# A minibinder at the surface loops of a haloarchaeal phosphatase

Target, a protein phosphatase from unclassified Halobacteriales (possibly one domain of it): MGESDNRGRIAYRFSSAAPEEQYVYGACSPGWHSAADQETCLDEWIRFMNSEGIERVCCLQAGCHLDSERANVSAYREAFGRNRVLHTPVPDQHLIDIDTLDDEILPFLAESAAAGEPVVVHSLAGVTRPGQVLAAWLVHGRGYESTEAVDTVIEMGRDPTAAVDAGNATRSELFELLGALGERGHDE

Starting binder, 66 residues: GFEETKRELDAKLAARQWEEAFEVARAYAIGSIPKAKIRQLKAIVLRYAPEIPEKDRPNLLRILSI

This is the structural model for those sequences.
């Protein structure tokens, strides 16, 4: 992997959930860092994801947002396949609903990992909402303890505690959410 | 550094050099994820928001999102 490959990963805030994680990644949206037109940004983002071996997309952005959000779920479905794209809009800086995580997001990530098909979880900037999702994945899908998952995601450059920092949830509520996900993943 | 970026961003916005302001913000944001600093830069942009043209405002706000 050369320096130009690393520049793309930095520009898209592209990295795995943990150093040893092979399948579940986070990233920013198309065009987050560019004034270029939406179509150009979308094409470049898709090409980048293909070049990194991404085969599935989980989009956390609201589908009705204006051009400034620049995500395009229809284009993702065309590029990656209809069954390889999950669109689960979630609010920024709030805890994600446990049913959305447990019933939609985490099963999709688990399916991707089981199939050996790398998946990117993206929002606009790739920091907060993917941070919470990737921490949830490490607990639920990889058996991490909640504190370890949070610390790992922070080390990888994301922010899984944004809801707490914003005052929209307590730290206890965040860890109760993660703990509940761990019990559901481990009780099988 | 960050203090120089703050001064440059403010100066470009004050001079109504919208494209140059975007490039200042972009150069910092691509190389960094320190959310407290990104929020400070966004606060600077927000002080000028009513004056920023509709074609430039979304780019400036988007690049400084968390």
């Amino acid at each position: 992997m050369g320096e130009s490959d690393n520049r793309g990963r930095i520009a898209y805030r592209f990295s795995s959930a943990a150093p040893e994680e092979q399948y579940v990644y986070g990233a920013c949206s198309p065009g987050w860092h560019s004034a270029a037109d939406q179509e150009t940004c979308l094409d470049e983002w898709i090409r980048f994801m293909n070049s990194e071996g991404i085969e599935r997309v989980c989009c956390l952005q609201a589908g009705c947002h204006l051009d400034s959000e620049r995500a395009n779920v229809s284009a993702y479905r065309e590029a990656f396949g209809r069954n390889r794209v999950l669109h689960t809009p979630v609010p920024d800086q709030h805890l994600i609903d446990i049913d959305t995580l447990d019933d939609e997001i985490l099963p999709f990530l688990a399916e991707s990992a089981a199939a050996g098909e790398p998946v990117v979880v993206h929002s606009l900037a790739g920091v907060t909402r993917p941070g919470q999702v990737l921490a949830a994945w490490l607990v639920h899908g990889r058996g991490y303890e909640s504190t370890e998952a949070v610390d790992t995601v922070i080390e990888m450059g994301r922010d899984p505690t944004a809801a707490v920092d914003a005052g929209n949830a307590t730290r206890s509520e965040l860890f109760e959410l993660l703990g509940a996900l761990g019990e559901r993943g481990h009780d099988e | 550094g960050f203090e120089e970026t703050k001064r440059e961003l403010d100066a470009k916005l004050a001079a109504r050099q919208w494209e140059e302001a975007f490039e200042v913000a972009r150069a910092y944001a691509i190389g960094s994820i320190p959310k407290a600093k990104i929020r400070q830069l966004k606060a600077i942009v927000l002080r000028y928001a009513p004056e920023i043209p509709e074609k430039d405002r979304p780019n400036l706000l988007r690049i400084l999102s968390i």

The site centred on the target's G31–A35 loop, which includes W32 and H33. Around it lay target I10, A11, R13, R70, L124–T128 and G157–D159. The binder met this surface mainly through helices 2 and 4 and the loops following them.

All structures and binding outcomes here were computed, and none was measured in an assay. Each trial changed the best design so far, called the reference, and was compared with it.

## Binder loops

Trial 1 made I66F at the binder's C-terminus, where isoleucine only grazed target D92, A125, V127 and T128. With this change applied, predicted binding stayed about flat. The phenylalanine rested against target V127, apparently too peripheral a contact to matter, and the change was not kept.

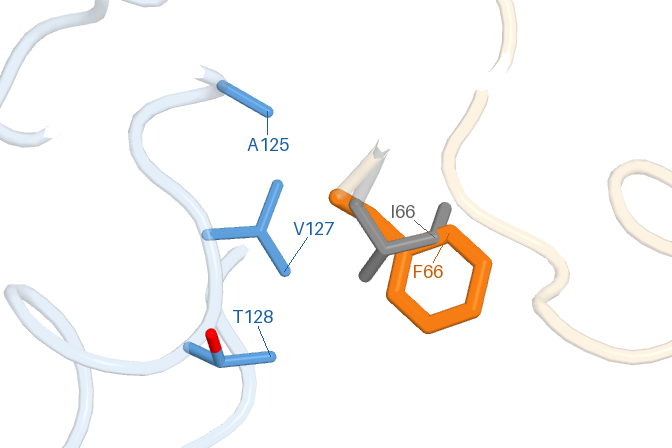
I66F beside target A125, V127 and T128, with the old side chain gray, the new one orange and target residues blue. Here and below, any dashes link polar atoms that lie close in one sampled model; the text goes by what most predictions agree on, which may be fewer bonds.

Trial 2 made P34D in the loop before helix 3, where proline had no lasting contact with the target. Once it was introduced, the design became a much tighter binder in the prediction, and the new reference. The aspartate had no lasting contact either, so the interface did not explain the gain. It may have capped helix 3 or let the loop settle differently.

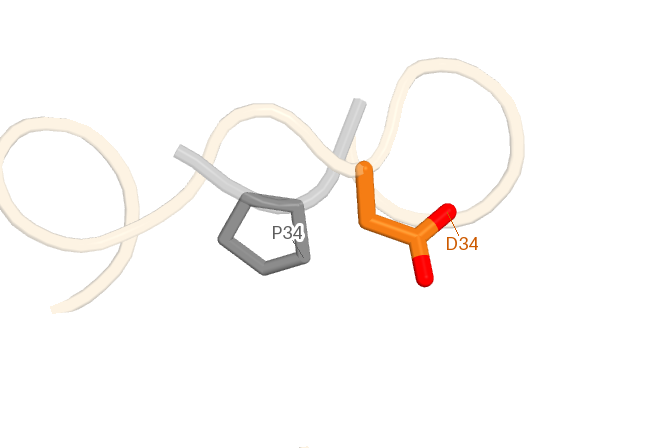
P34D, with no target residue near enough to be drawn.

## The helices facing target G31–A35

Trial 3 combined F22L in helix 2 with N59I in helix 4. F22 had lain against target S34 and A35, and N59 against A35. The variant's predicted affinity sank far below the reference. No reliable binding pose emerged, and the loss could not be assigned to either change.

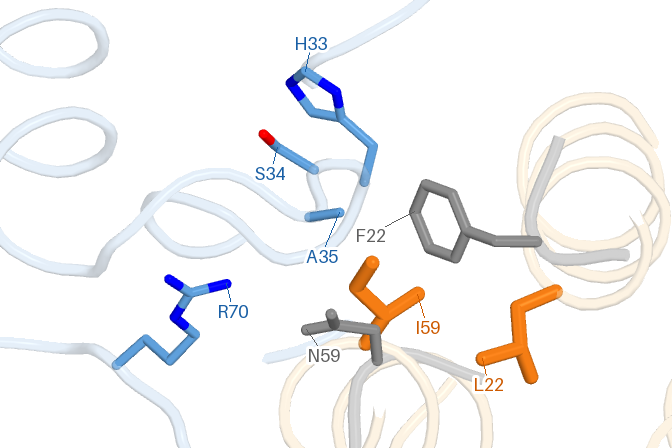
F22L and N59I laid onto the earlier design's pose, with target H33, S34, A35 and R70.

Trial 4 paired F22Y with R26A, both in helix 2. F22 had covered target S34 and A35, while R26 hydrogen-bonded to target H33, including its backbone. With both applied, predicted binding dropped sharply, and the binder's placement was uncertain. Alanine could not supply arginine's side-chain hydrogen bonds, but the tyrosine might also have contributed.

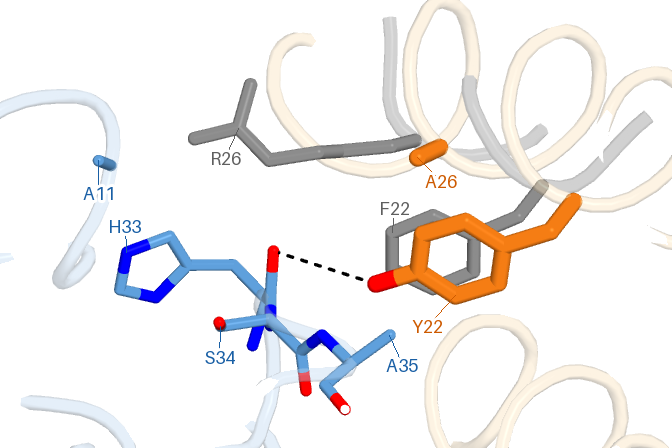
F22Y and R26A with target A11, H33, S34 and A35.

Trial 5 made P58E in helix 4 and S65T in the terminal loop. P58 had no persistent target contact, and S65 only brushed target W32, L124 and A125. Once these were introduced, the design became a tighter binder in the model, and both were carried forward. T65 packed against target L124, while E58 stayed clear of the target. Threonine's extra methyl or a more favorable helix residue at 58 could each have helped.

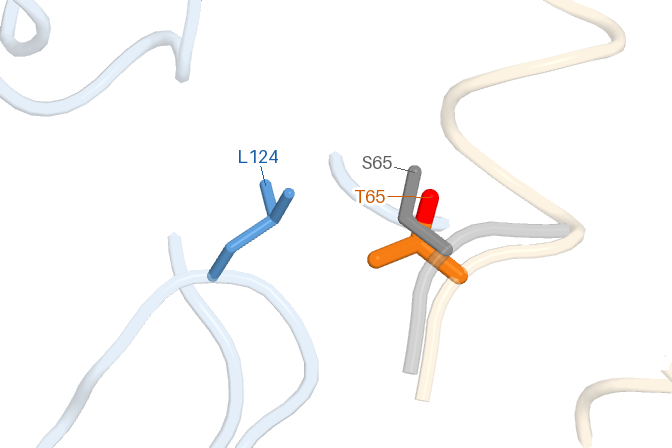
S65T beside target L124.

Trial 6 made I63A in helix 4, where isoleucine had packed against target W32 and H33. The variant's computed affinity fell far below the reference. A63 scarcely reached W32, and binder R26 traded a hydrogen bond to H33 for packing. The two target rings probably needed a bulky nonpolar partner here.

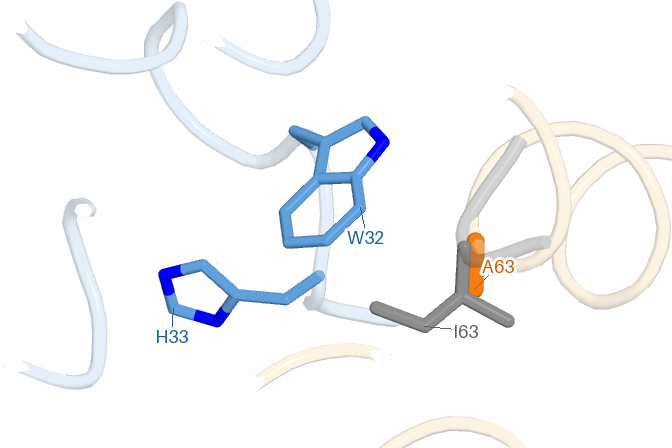
I63A with target W32 and H33.

Trial 7 made F22L alone, replacing the ring that lay on target S34 and A35. With it applied, predicted binding went down steeply. Leucine kept A35 but lost S34, and new contacts from binder R26, I30 and R62 did not compensate. A flat ring probably covered this stretch better than a branched chain. This change alone could have accounted for trial 3.

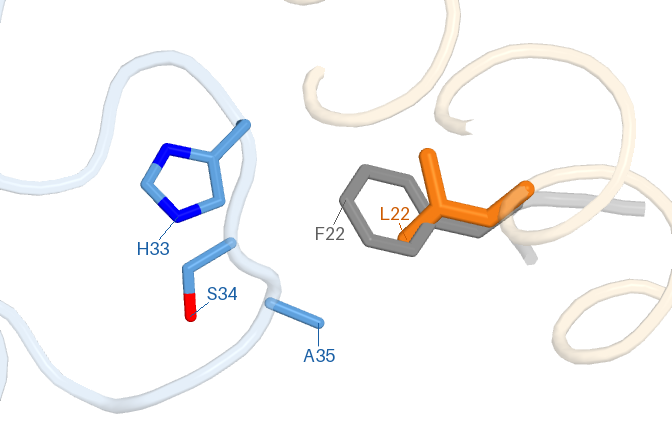
F22L with target H33, S34 and A35.

Trial 8 made R62Y in helix 4. The arginine had hydrogen-bonded to the backbone of target G31 and S34 and packed against W32, L124 and the like-charged R70, while its own backbone bonded to W32. Once tyrosine was introduced, the design became a weaker predicted binder. Of those contacts only the backbone bond to W32 survived, though binder N59 gained a hydrogen bond to target R70 and binder K55 sat near that same positive charge. The rigid ring seemed unable to match arginine's reach and bonding.

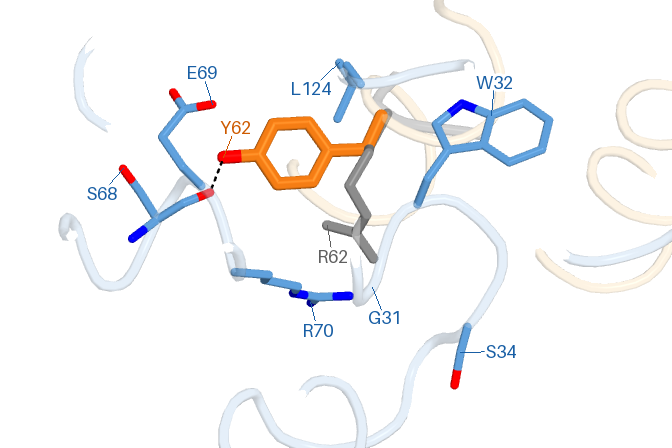
R62Y with target G31, W32, S34, S68, E69, R70 and L124.

Trial 9 combined R26G and R62H, removing the arginines that bonded to target H33 and to the G31 and S34 backbone, respectively. The variant's predicted affinity sank far below the reference, with no dependable pose. Losing both holds on the loop was a likely cause, and glycine may also have loosened helix 2.

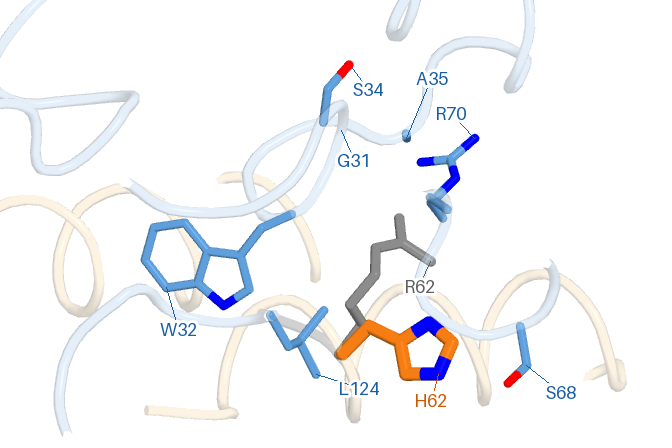
R62H laid onto the earlier design's pose, with target G31, W32, S34, A35, S68, R70 and L124.

Trial 10 made F22Y alone, adding a hydroxyl to the ring over target S34 and A35. With it applied, predicted binding went down. Tyrosine kept the packing and added hydrogen bonds to the backbone of target H33, S34 and A35, so the contacts did not explain the loss. Stripping water from the polar groups may have cost more than the bonds returned. The larger drop in trial 4 hinted that R26 mattered too, although the references differed.

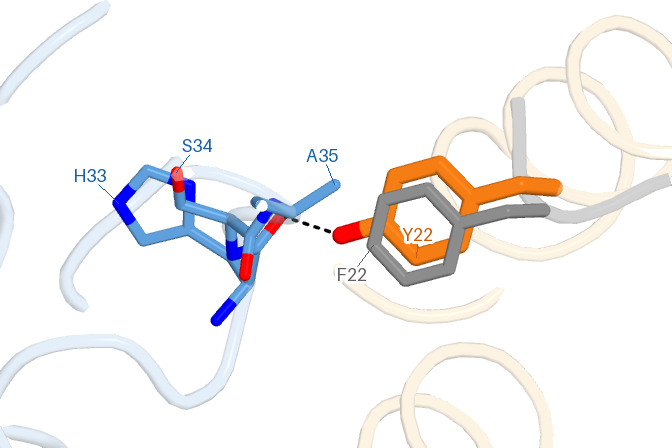
F22Y with target H33, S34 and A35.

## The end of helix 2 and the surroundings of target W32

Trial 11 made G31H at the end of binder helix 2, where glycine had no consistent target contact. Once it was introduced, the design became a tighter binder in the prediction, and the new reference. H31 packed against target I10, and binder R26 gained packing on target H33. The ring probably helped by covering nonpolar surface that glycine could not reach.

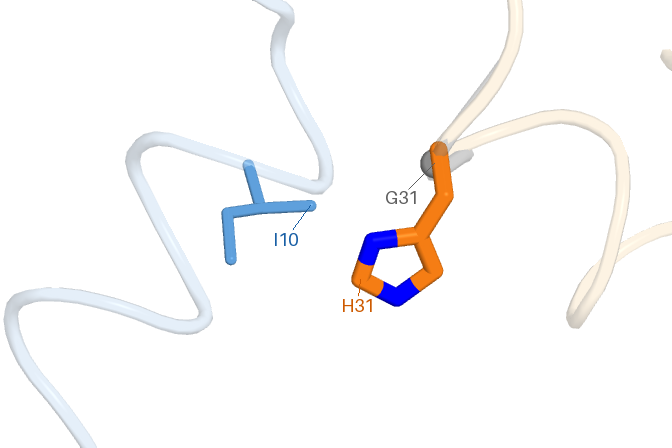
G31H beside target I10.

Trial 12 paired I33G, in the loop after helix 2, with R62M. I33 had rested on target V127 and R158, and R62 had bonded to the target's G31–S34 stretch. The variant's computed affinity fell far below the reference, and the pose shifted. Binder G33 lost hold of the target, while M62 retained only packing on target W32 and L124. Both losses probably contributed.

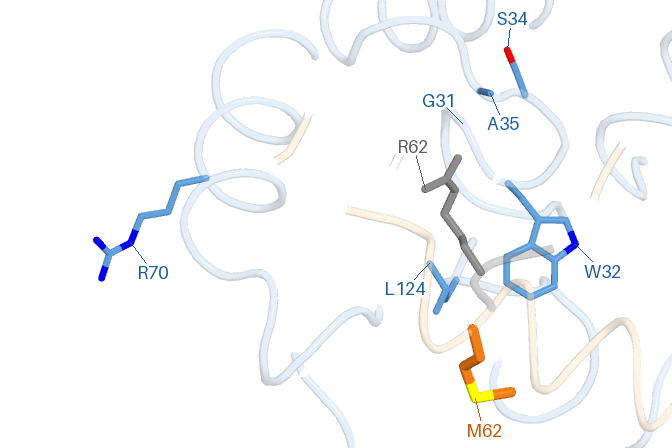
R62M with target G31, W32, S34, A35, R70 and L124.

Trial 13 made T65S, restoring the original residue. Threonine had packed against target L124 and bonded to W32 through its backbone. With the change applied, predicted binding stayed about flat, and T65 was retained. Serine still hydrogen-bonded to W32 but lost the L124 packing. The methyl therefore seemed dispensable, pointing indirectly to P58E as the source of the gain in trial 5.

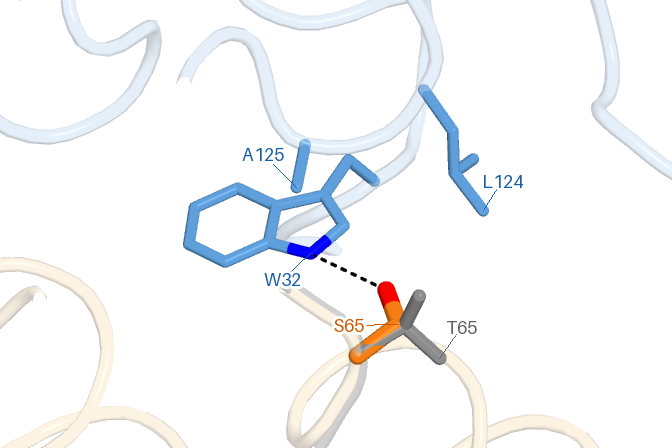
T65S with target W32, L124 and A125.

Trial 14 combined R26H and R62K. R26 had bonded to and packed against target H33, and R62 had bridged the backbone of target G31 and S34. Once both were introduced, the design became a much weaker predicted binder. H26 kept the packing and the bond to H33's backbone but lost the other bond to that residue. K62 reached target G31 but no longer S34 or R70. Binder A29 and I33 also lost packing on target W32 and R158, respectively. Arginine's broad, branched tip probably mattered beyond its charge, though the two changes were not separated.

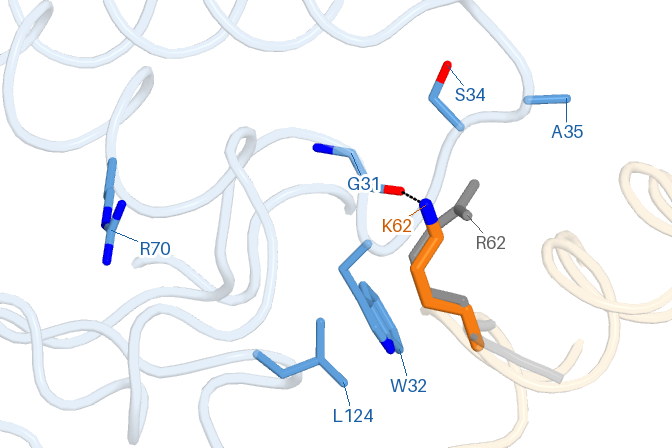
R62K with target G31, W32, S34, A35, R70 and L124.

Trial 15 made A29G in helix 2, where alanine touched target W32 and bonded to R13 through its backbone. The variant's predicted affinity stayed about level with the reference, and A29 was retained. Glycine kept the R13 bond but lost the W32 packing. Binder I33 also lost contact with target R158, and T65 its bond to target W32. The backbone at 29 seemed more important than the methyl.

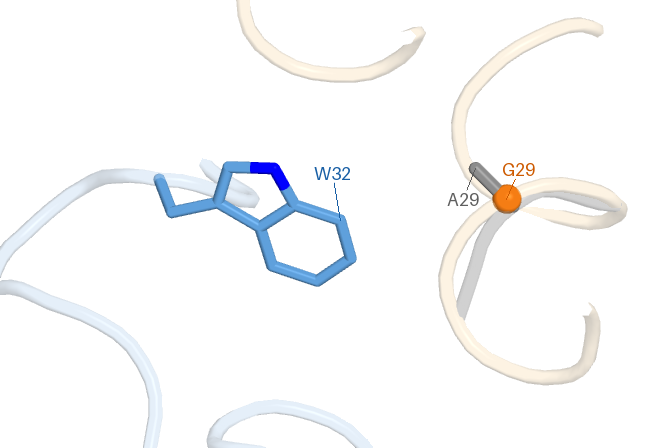
A29G beside target W32.

Trial 16 paired A29V with R62M. Both old residues had packed against target W32, with A29 also bonding to target R13 and R62 to G31 and S34. With both applied, predicted binding went down. V29 kept alanine's contacts, but binder I30 lost its packing on W32. M62 held target W32 and L124 without the G31 and S34 bonds, and binder N59 gained a bond to target R70. The missing arginine bonds were a plausible cause, though crowding by valine could not be excluded.

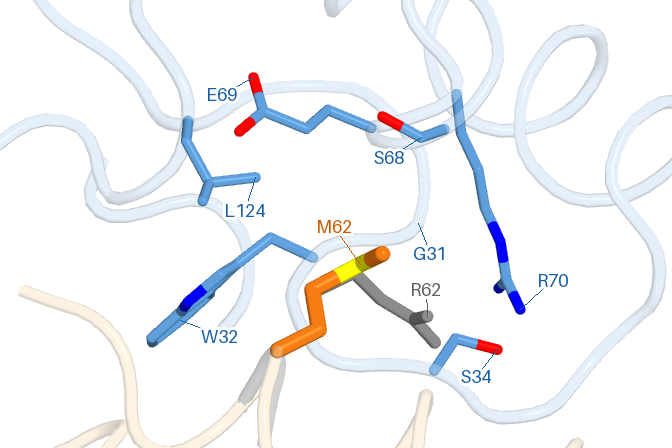
R62M with target G31, W32, S34, S68, E69, R70 and L124.

## The resulting interface

The best design came from trial 11 and carried G31H, P34D, P58E and S65T: GFEETKRELDAKLAARQWEEAFEVARAYAIHSIDKAKIRQLKAIVLRYAPEIPEKDRENLLRILTI

It was predicted to bind far better than the start, with a confidently modelled interface.

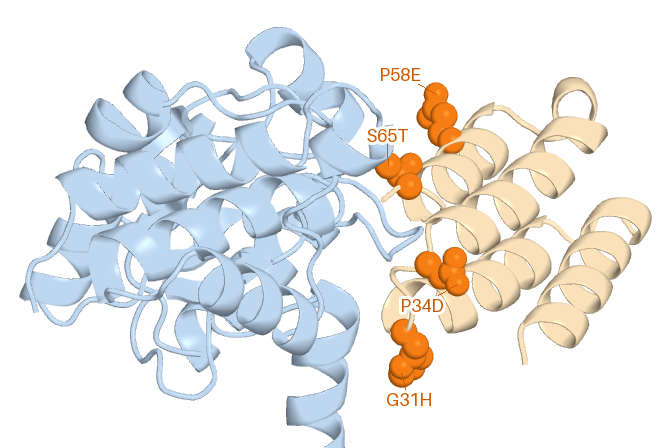
The final complex, with the target pale blue, the binder pale orange and side chains differing from the start as orange spheres.

The predictions favored a binder that gripped the target's G31–A35 loop with both packing and hydrogen bonds. That meant phenylalanine at binder position 22 over target S34 and A35, a bulky nonpolar residue at 63 against W32 and H33, and arginine at 62 for the loop's backbone, despite nearby target R70. Arginine at 26 and isoleucine at 33 also looked worth keeping, although each was only changed alongside another residue.

At the edges, the predictions favored histidine at binder position 31 against target I10, and aspartate at 34 and probably glutamate at 58, both in place of proline and without direct contact. Positions 29, 65 and 66 tolerated glycine, serine and phenylalanine, respectively. The changes to avoid were shrinking I63, replacing R62, and exchanging F22 for leucine or even tyrosine, whose extra hydrogen bonds came with weaker predicted binding.